# Designing a minibinder for the periplasmic mercury ion-binding protein

The target is the periplasmic mercury ion-binding protein from Pseudomonadota.

Target sequence: MKILFHTALIASGLLLAGGAMAAPRTVTLEVENVSCVTCVPTVKKALSRIPGVSQVAVIDHGGMATATVTFDDEKVTPEALTQATTNAGYPSTVKGAKGSS

Starting binder sequence: SIAAMIARVAIADFRALLRDGRRKVVEIREARRAGPGGAPGAEVALERFQLQVTLLVNLEVLNELIDAEQNPDHKRQFKEIREELKEIIKAAQ

Modelled complex:
């Protein structure tokens, strides 16, 4: 099934153009227990397998890591992200970007 | 070489995962039999689910490592671990 996330296009579009699709959201997780040679790939895989996650970047900081996750917030919540790493053995908390002020 | 050392450490880490996984399967089975009527409590069900997730995610990582590994001895060891991991995943279901 193809899902088009392009703005746009549509002459048949009602007046909803400004809210047609949620923009991807990015959060940063602080991930614990990252102390092994396969930990970074494992954290990345635990997040990437979630439907609605489009990008994951993991940076190892020695004993912990930061994971920057881009996702469709209509499909995934930040809590689902931390739960996914926790279920894989990597407790995490959201440090993600706040809405700009 | 550094690549060979990393592979040996990863093999050891996966073998520890296998040992922990086997132990956890036994612990979960014993906890289920001790429950009333053999039904698992919510805590045991969560532990089983978390074990399943851990094992499946590691299987996916292991498949990628096997595909990338160029040393035939290390590749064979990873494949052996993969077969053992699949058996633990089956037992955890």

All structures and outcomes below come from a structural model, so they are plausible predictions that no experiment has checked.

## 1. Phe14Ala

With Phe14Ala, in the binder's first helix, the modelled interface deteriorates sharply. In the starting design, our initial template, the Phe14 ring rests against target Thr38. Alanine leaves only a methyl group, and the mutant cannot be placed reliably on the target. The ring probably supplies nonpolar surface that a methyl cannot replace.

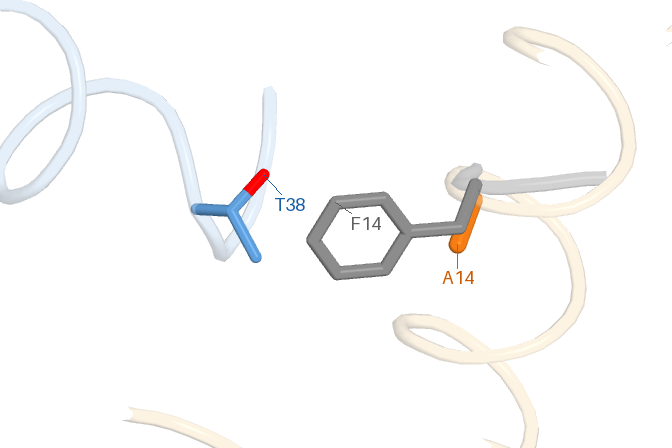
Phe14Ala laid onto the template's pose, with the old side chain in gray, the new one in orange and target Thr38 in blue. Each close-up shows one of several predicted models, with close polar atoms joined by dashes; the text follows the consensus of the predictions, so the two can differ.

## 2. Val57Asn

Val57Asn, in the second helix, makes the modelled interface deteriorate greatly. Val57 nestles among Thr42, Lys45, Ala46 and Arg49 on a target helix. The mutant docks differently, with Asn57 touching target Val37, Val40 and Asp60 and hydrogen-bonding to that aspartate and the backbone of target Cys36. A polar amide seems ill suited to the valine's site, and its new contacts do not compensate.

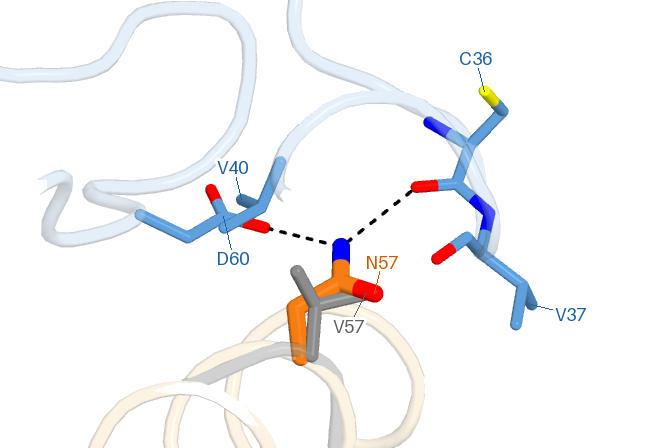
Val57Asn, with the old binder laid onto the new pose, beside target Cys36, Val37, Val40 and Asp60.

## 3. Phe14Asn

The mutation Phe14Asn causes a large deterioration of the modelled interface. Where phenylalanine leans on target Thr38, asparagine finds no lasting partner. It is larger than alanine but polar, and the two results together suggest that this position needs hydrophobic bulk.

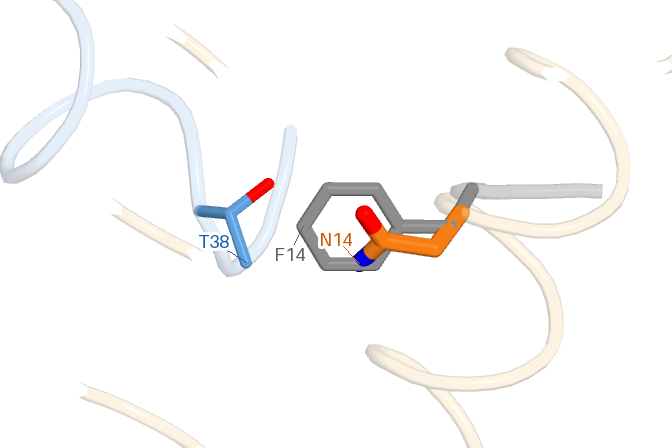
Phe14Asn beside target Thr38.

## 4. Glu64Asp

Glu64Asp shortens an acidic side chain on the second helix, and the modelled interface improves. Both residues form a salt bridge with target Lys45, so the contact alone does not explain the gain. With one methylene fewer, aspartate may give up less freedom in holding the lysine. This mutant becomes the template.

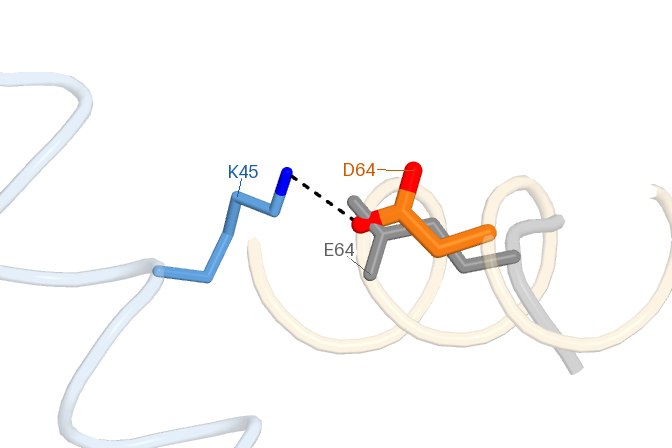
Glu64Asp beside target Lys45.

## 5. Gln50Thr

On introducing Gln50Thr, the modelled interface deteriorates severely. Gln50 extends from the second helix to lie against target Asn87 and hydrogen-bond with it, whereas the threonine mutant has no dependable docking position. Threonine can also form hydrogen bonds, but its short, branched side chain probably cannot span the same gap.

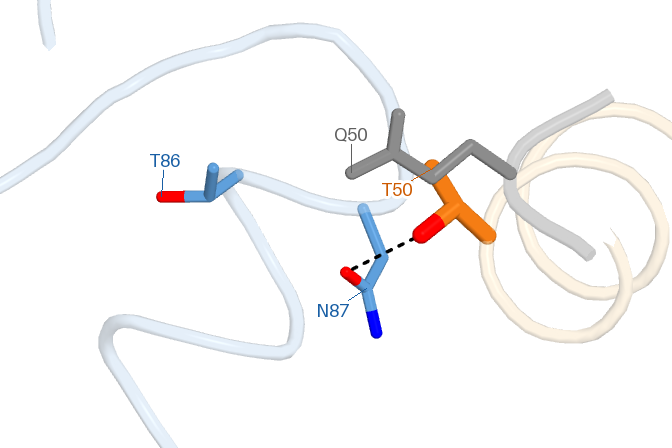
Gln50Thr near target Thr86 and Asn87.

## 6. Leu56Asp

The Leu56Asp mutant puts a negative charge on the second helix, and the modelled interface improves. Leu56 has no persistent contact with the target, while Asp56 just grazes target Arg49. No salt bridge is seen, although longer-range attraction to the arginine is a reasonable explanation. Asp56 joins Asp64 in the template.

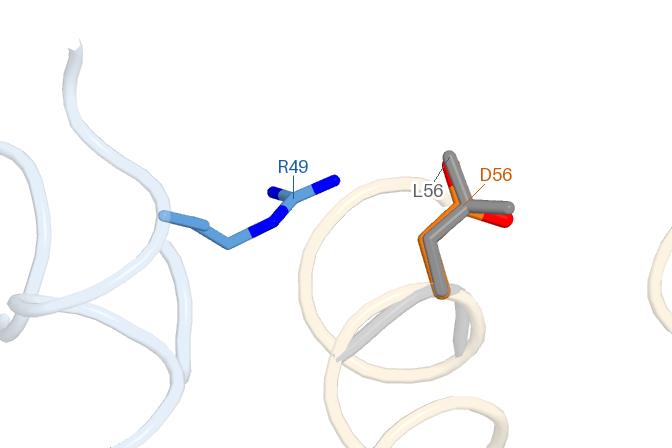
Leu56Asp near target Arg49.

## 7. Val57Glu

Val57Glu brings a steep deterioration in the modelled interface. The valine's fit against target Thr42, Lys45, Ala46 and Arg49 gives way to a complex with no trustworthy arrangement. Two basic neighbours might seem to invite an acid, but lysine and arginine also have long hydrocarbon stems. Burying a carboxylate among these probably costs more than the attraction repays.

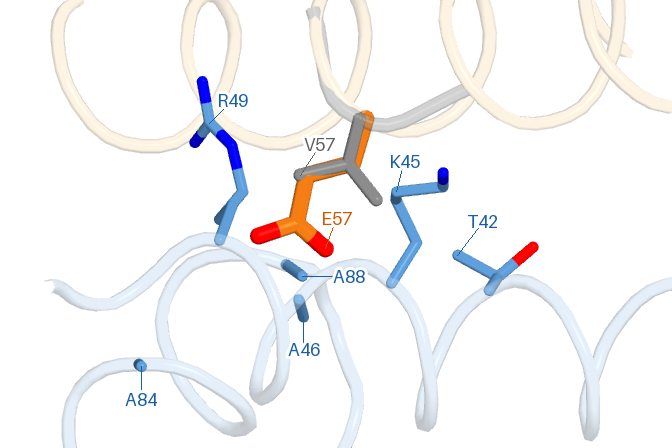
Val57Glu laid onto the template's pose, among target Thr42, Lys45, Ala46, Arg49, Ala84 and Ala88.

## 8. Phe49Tyr

Phe49Tyr leaves the modelled interface essentially unchanged. In the template, this second-helix ring lies against target Asn87, and tyrosine does the same. The added hydroxyl appears to be tolerated without contributing anything, and the template keeps phenylalanine.

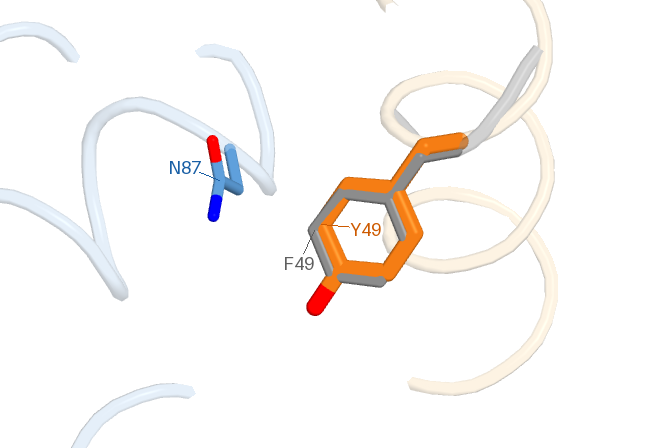
Phe49Tyr beside target Asn87.

## 9. Phe49Ile

With Phe49Ile, the modelled interface deteriorates. Isoleucine does not maintain the ring's contact with target Asn87, and neighbouring binder Gln50 loses its hydrogen bond to that residue too. Hydrophobicity alone is apparently insufficient. A flat ring, which phenylalanine and tyrosine share, may help hold Asn87 where the glutamine can reach it.

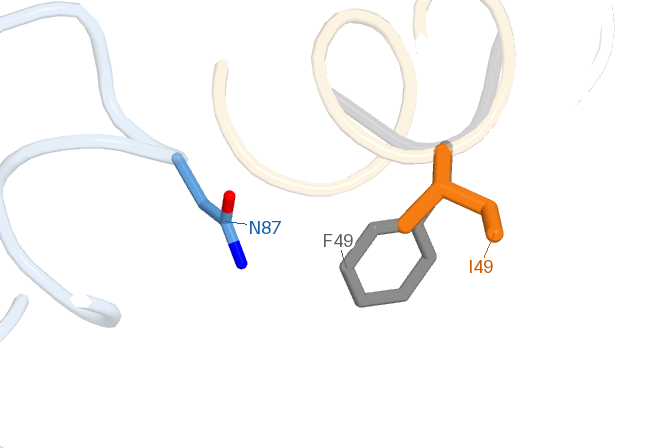
Phe49Ile near target Asn87.

## 10. Asp13Met

Asp13Met removes a charge from the first helix, and the modelled interface deteriorates drastically. The template's Asp13 hydrogen-bonds to the backbone of Val37 in a target loop. With methionine, no convincing placement of the binder emerges. Loops often expose backbone NH groups, and a thioether is likely a poor substitute for a carboxylate as their partner.

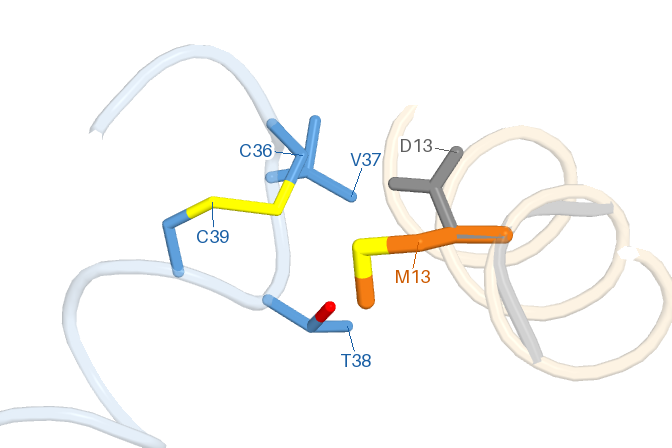
Asp13Met laid onto the template's pose, near target Cys36, Val37, Thr38 and Cys39.

## 11. Asp13Leu

For Asp13Leu, the result is a major deterioration of the modelled interface. Leucine branches at the same point as aspartate, but its side chain cannot hydrogen-bond to the backbone of target Val37, and the docking becomes uncertain. This suggests that a similar shape is of little use without the oxygen atoms.

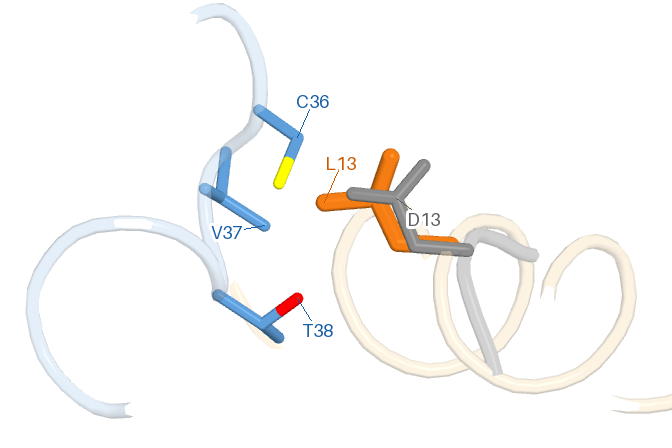
Asp13Leu laid onto the template's pose, near target Cys36, Val37 and Thr38.

## 12. Glu60Val

Under Glu60Val, the modelled interface deteriorates heavily. Binder Glu60, on the second helix, lies along target Lys45 and forms a salt bridge with target Arg49. Valine keeps no regular contact, and the binder shifts to another pose. Although valine serves well one turn away at position 57, this site seems to call for length and negative charge.

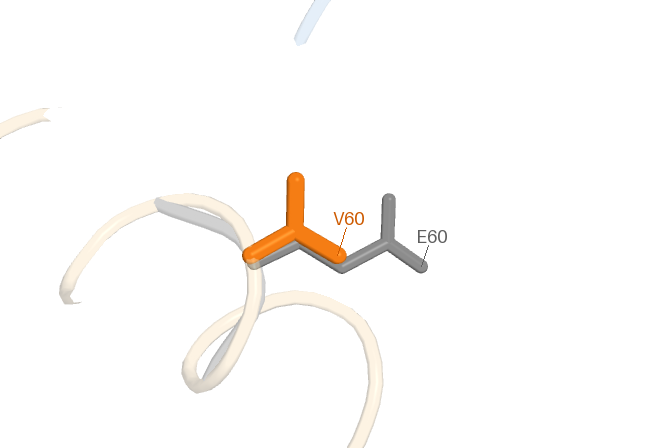
Glu60Val, with the old binder laid onto the new pose and no target residue near enough to draw.

## 13. Ala10Lys

Ala10Lys places a long, basic side chain on the first helix, and the modelled interface deteriorates. Alanine only brushes target Val37 and Thr38, whereas lysine presses against both. Binder Asp13 also gains packing and a backbone hydrogen bond with Thr38, and binder Glu60 settles against target Arg49.

These added contacts do not explain the loss. Partly shielding the lysine's charge from water may be costly, and the template retains alanine.

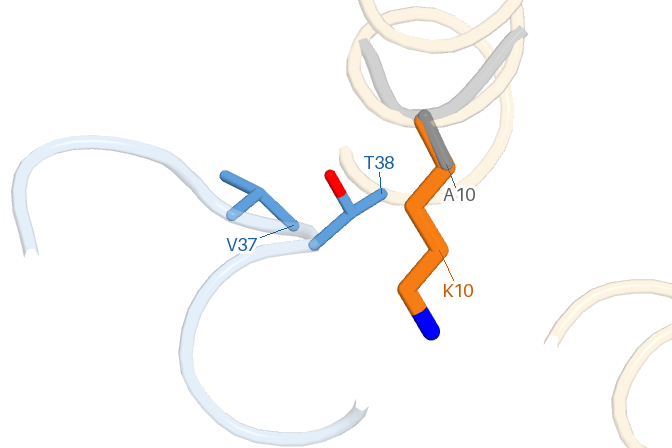
Ala10Lys, with the old binder laid onto the new pose, beside target Val37 and Thr38.

## 14. Val57Asp

In the Val57Asp mutant, the modelled interface deteriorates by a wide margin. Valine's seat among target Thr42, Lys45, Ala46 and Arg49 is lost, with no reliable pose in its place. Asparagine, glutamate and aspartate all fare badly here, which points to polarity, more than length or charge alone, as the shared problem.

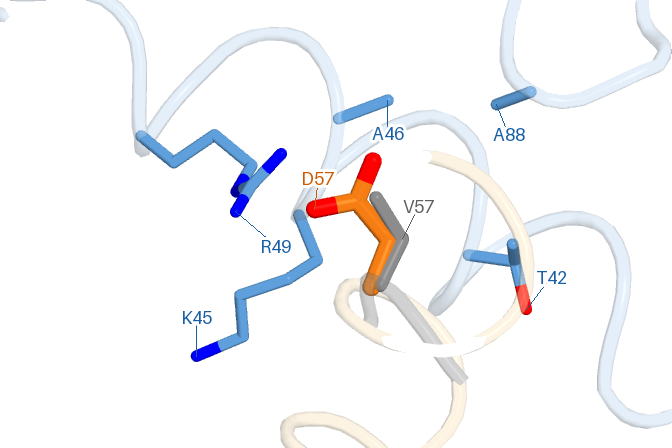
Val57Asp laid onto the template's pose, among target Thr42, Lys45, Ala46, Arg49 and Ala88.

## 15. Asp13Trp

Asp13Trp makes the modelled interface deteriorate sharply. A bulky indole replaces the carboxylate that bonds to the backbone of target Val37, and the binder's position is left unresolved. Crowding may contribute, but the simplest reading of all three substitutions here is that each removes a good hydrogen-bond acceptor.

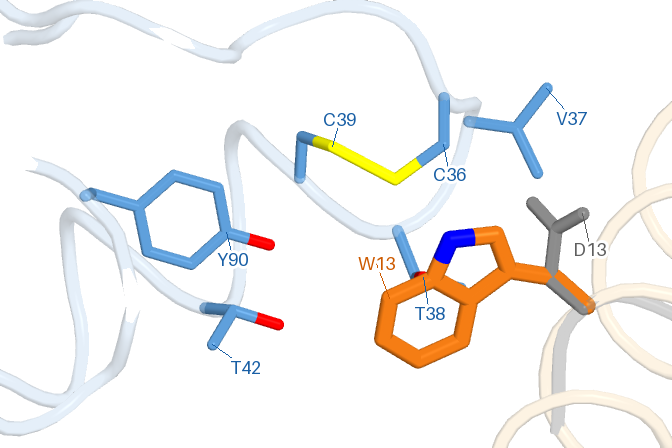
Asp13Trp laid onto the template's pose, near target Cys36, Val37, Thr38, Cys39, Thr42 and Tyr90.

## 16. Ala10Ser

Ala10Ser adds a hydroxyl group, and the modelled interface deteriorates greatly. Both residues make only glancing contact with target Val37 and Thr38, so the contacts leave the loss unexplained. Serine favors helices less than alanine does. Taken with lysine, it may also indicate that polar groups are unwelcome at this spot.

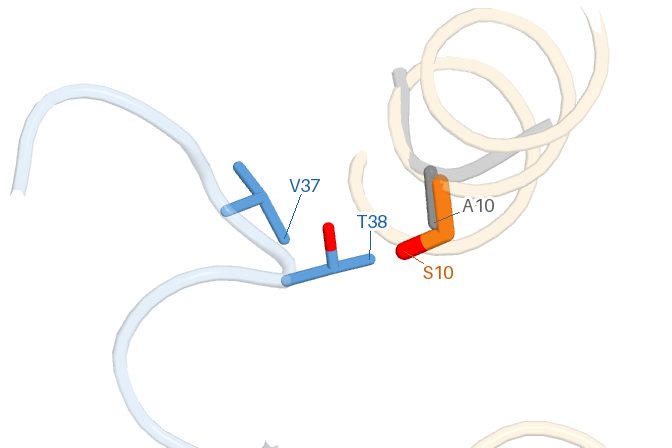
Ala10Ser near target Val37 and Thr38.

## 17. Val53Met

When Val53Met lengthens a nonpolar side chain on the second helix, the modelled interface deteriorates severely. Valine fits against both Asn87 and Ala88 of the target, while methionine keeps only the contact with Asn87. The longer, more flexible chain is probably a poor match for a space that compact valine fills well. The template keeps Val53.

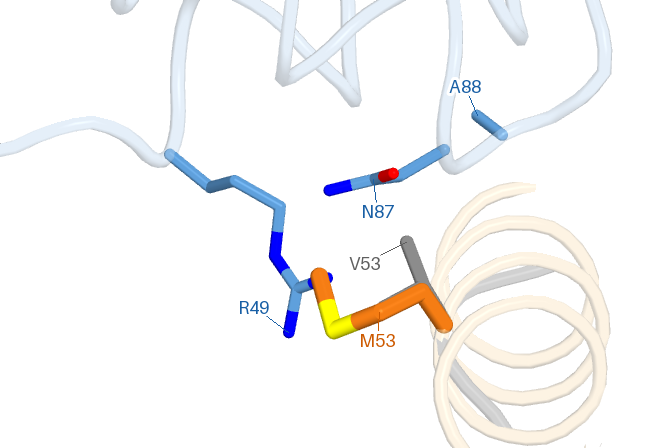
Val53Met near target Arg49, Asn87 and Ala88.

## 18. Leu65Phe

Leu65Phe introduces an aromatic ring on the second helix, and the modelled interface improves. Leucine scarcely reaches target Thr38, while phenylalanine sits against both Thr38 and Pro41. Binder Asp13 also gains packing against Thr38 and a hydrogen bond to its backbone.

Aromatic faces pair well with proline rings, and this packing is the likely benefit, since the same Asp13 gains accompany a loss in Ala10Lys. The mutation is kept.

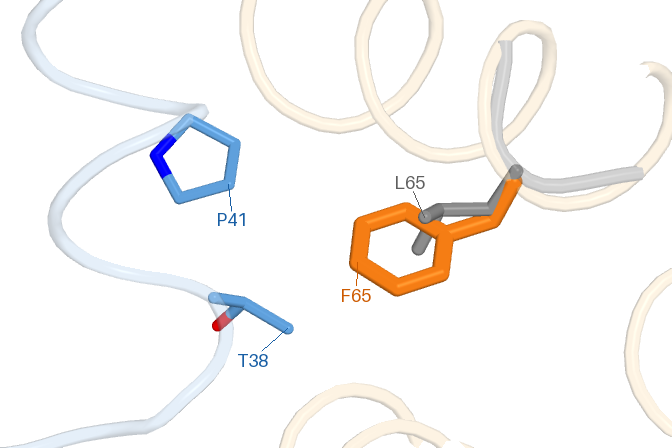
Leu65Phe beside target Thr38 and Pro41.

## What the target wants from a binder

The best design carries Leu56Asp/Glu64Asp/Leu65Phe. Its modelled interface is greatly improved over the start and is predicted with confidence.

Final binder sequence: SIAAMIARVAIADFRALLRDGRRKVVEIREARRAGPGGAPGAEVALERFQLQVTLDVNLEVLNDFIDAEQNPDHKRQFKEIREELKEIIKAAQ

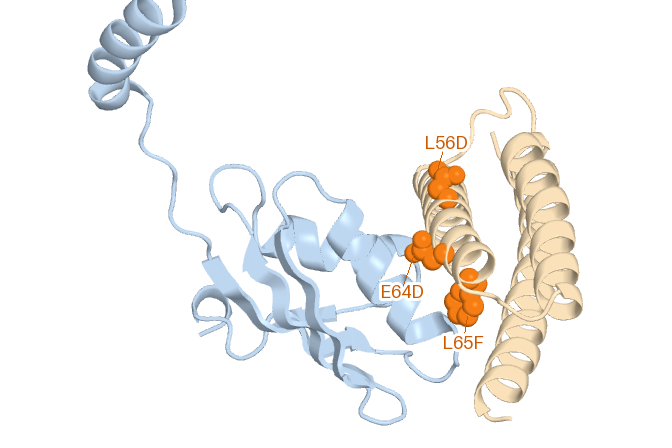
The whole final complex, with the target in pale blue, the binder in pale orange and the side chains that differ from the start as orange spheres.

The binder's second helix carries most of the interface. The predictions favor a compact, nonpolar centre, where Val57 and Val61 meet the target helix between Pro41 and Arg49, and Val53 covers target Asn87 and Ala88. They favor acids around that centre, with Asp64 pairing with target Lys45, Glu60 pairing with target Arg49, and Asp56 nearby.

At target Asn87, the preferred partners are an aromatic ring at binder position 49 and the long amide of Gln50. Binder Thr54 hydrogen-bonds to the target backbone there, although it, like Val61, is not varied.

Around target Cys36 to Pro41, the predictions favor the hydrogen-bond acceptor of binder Asp13, the rings of Phe14 and Phe65, and a small alanine at position 10. They disfavor polar residues at binder positions 10 and 57, hydrophobic replacements for Asp13 or Glu60, shorter side chains at 14 or 50, and methionine at 53.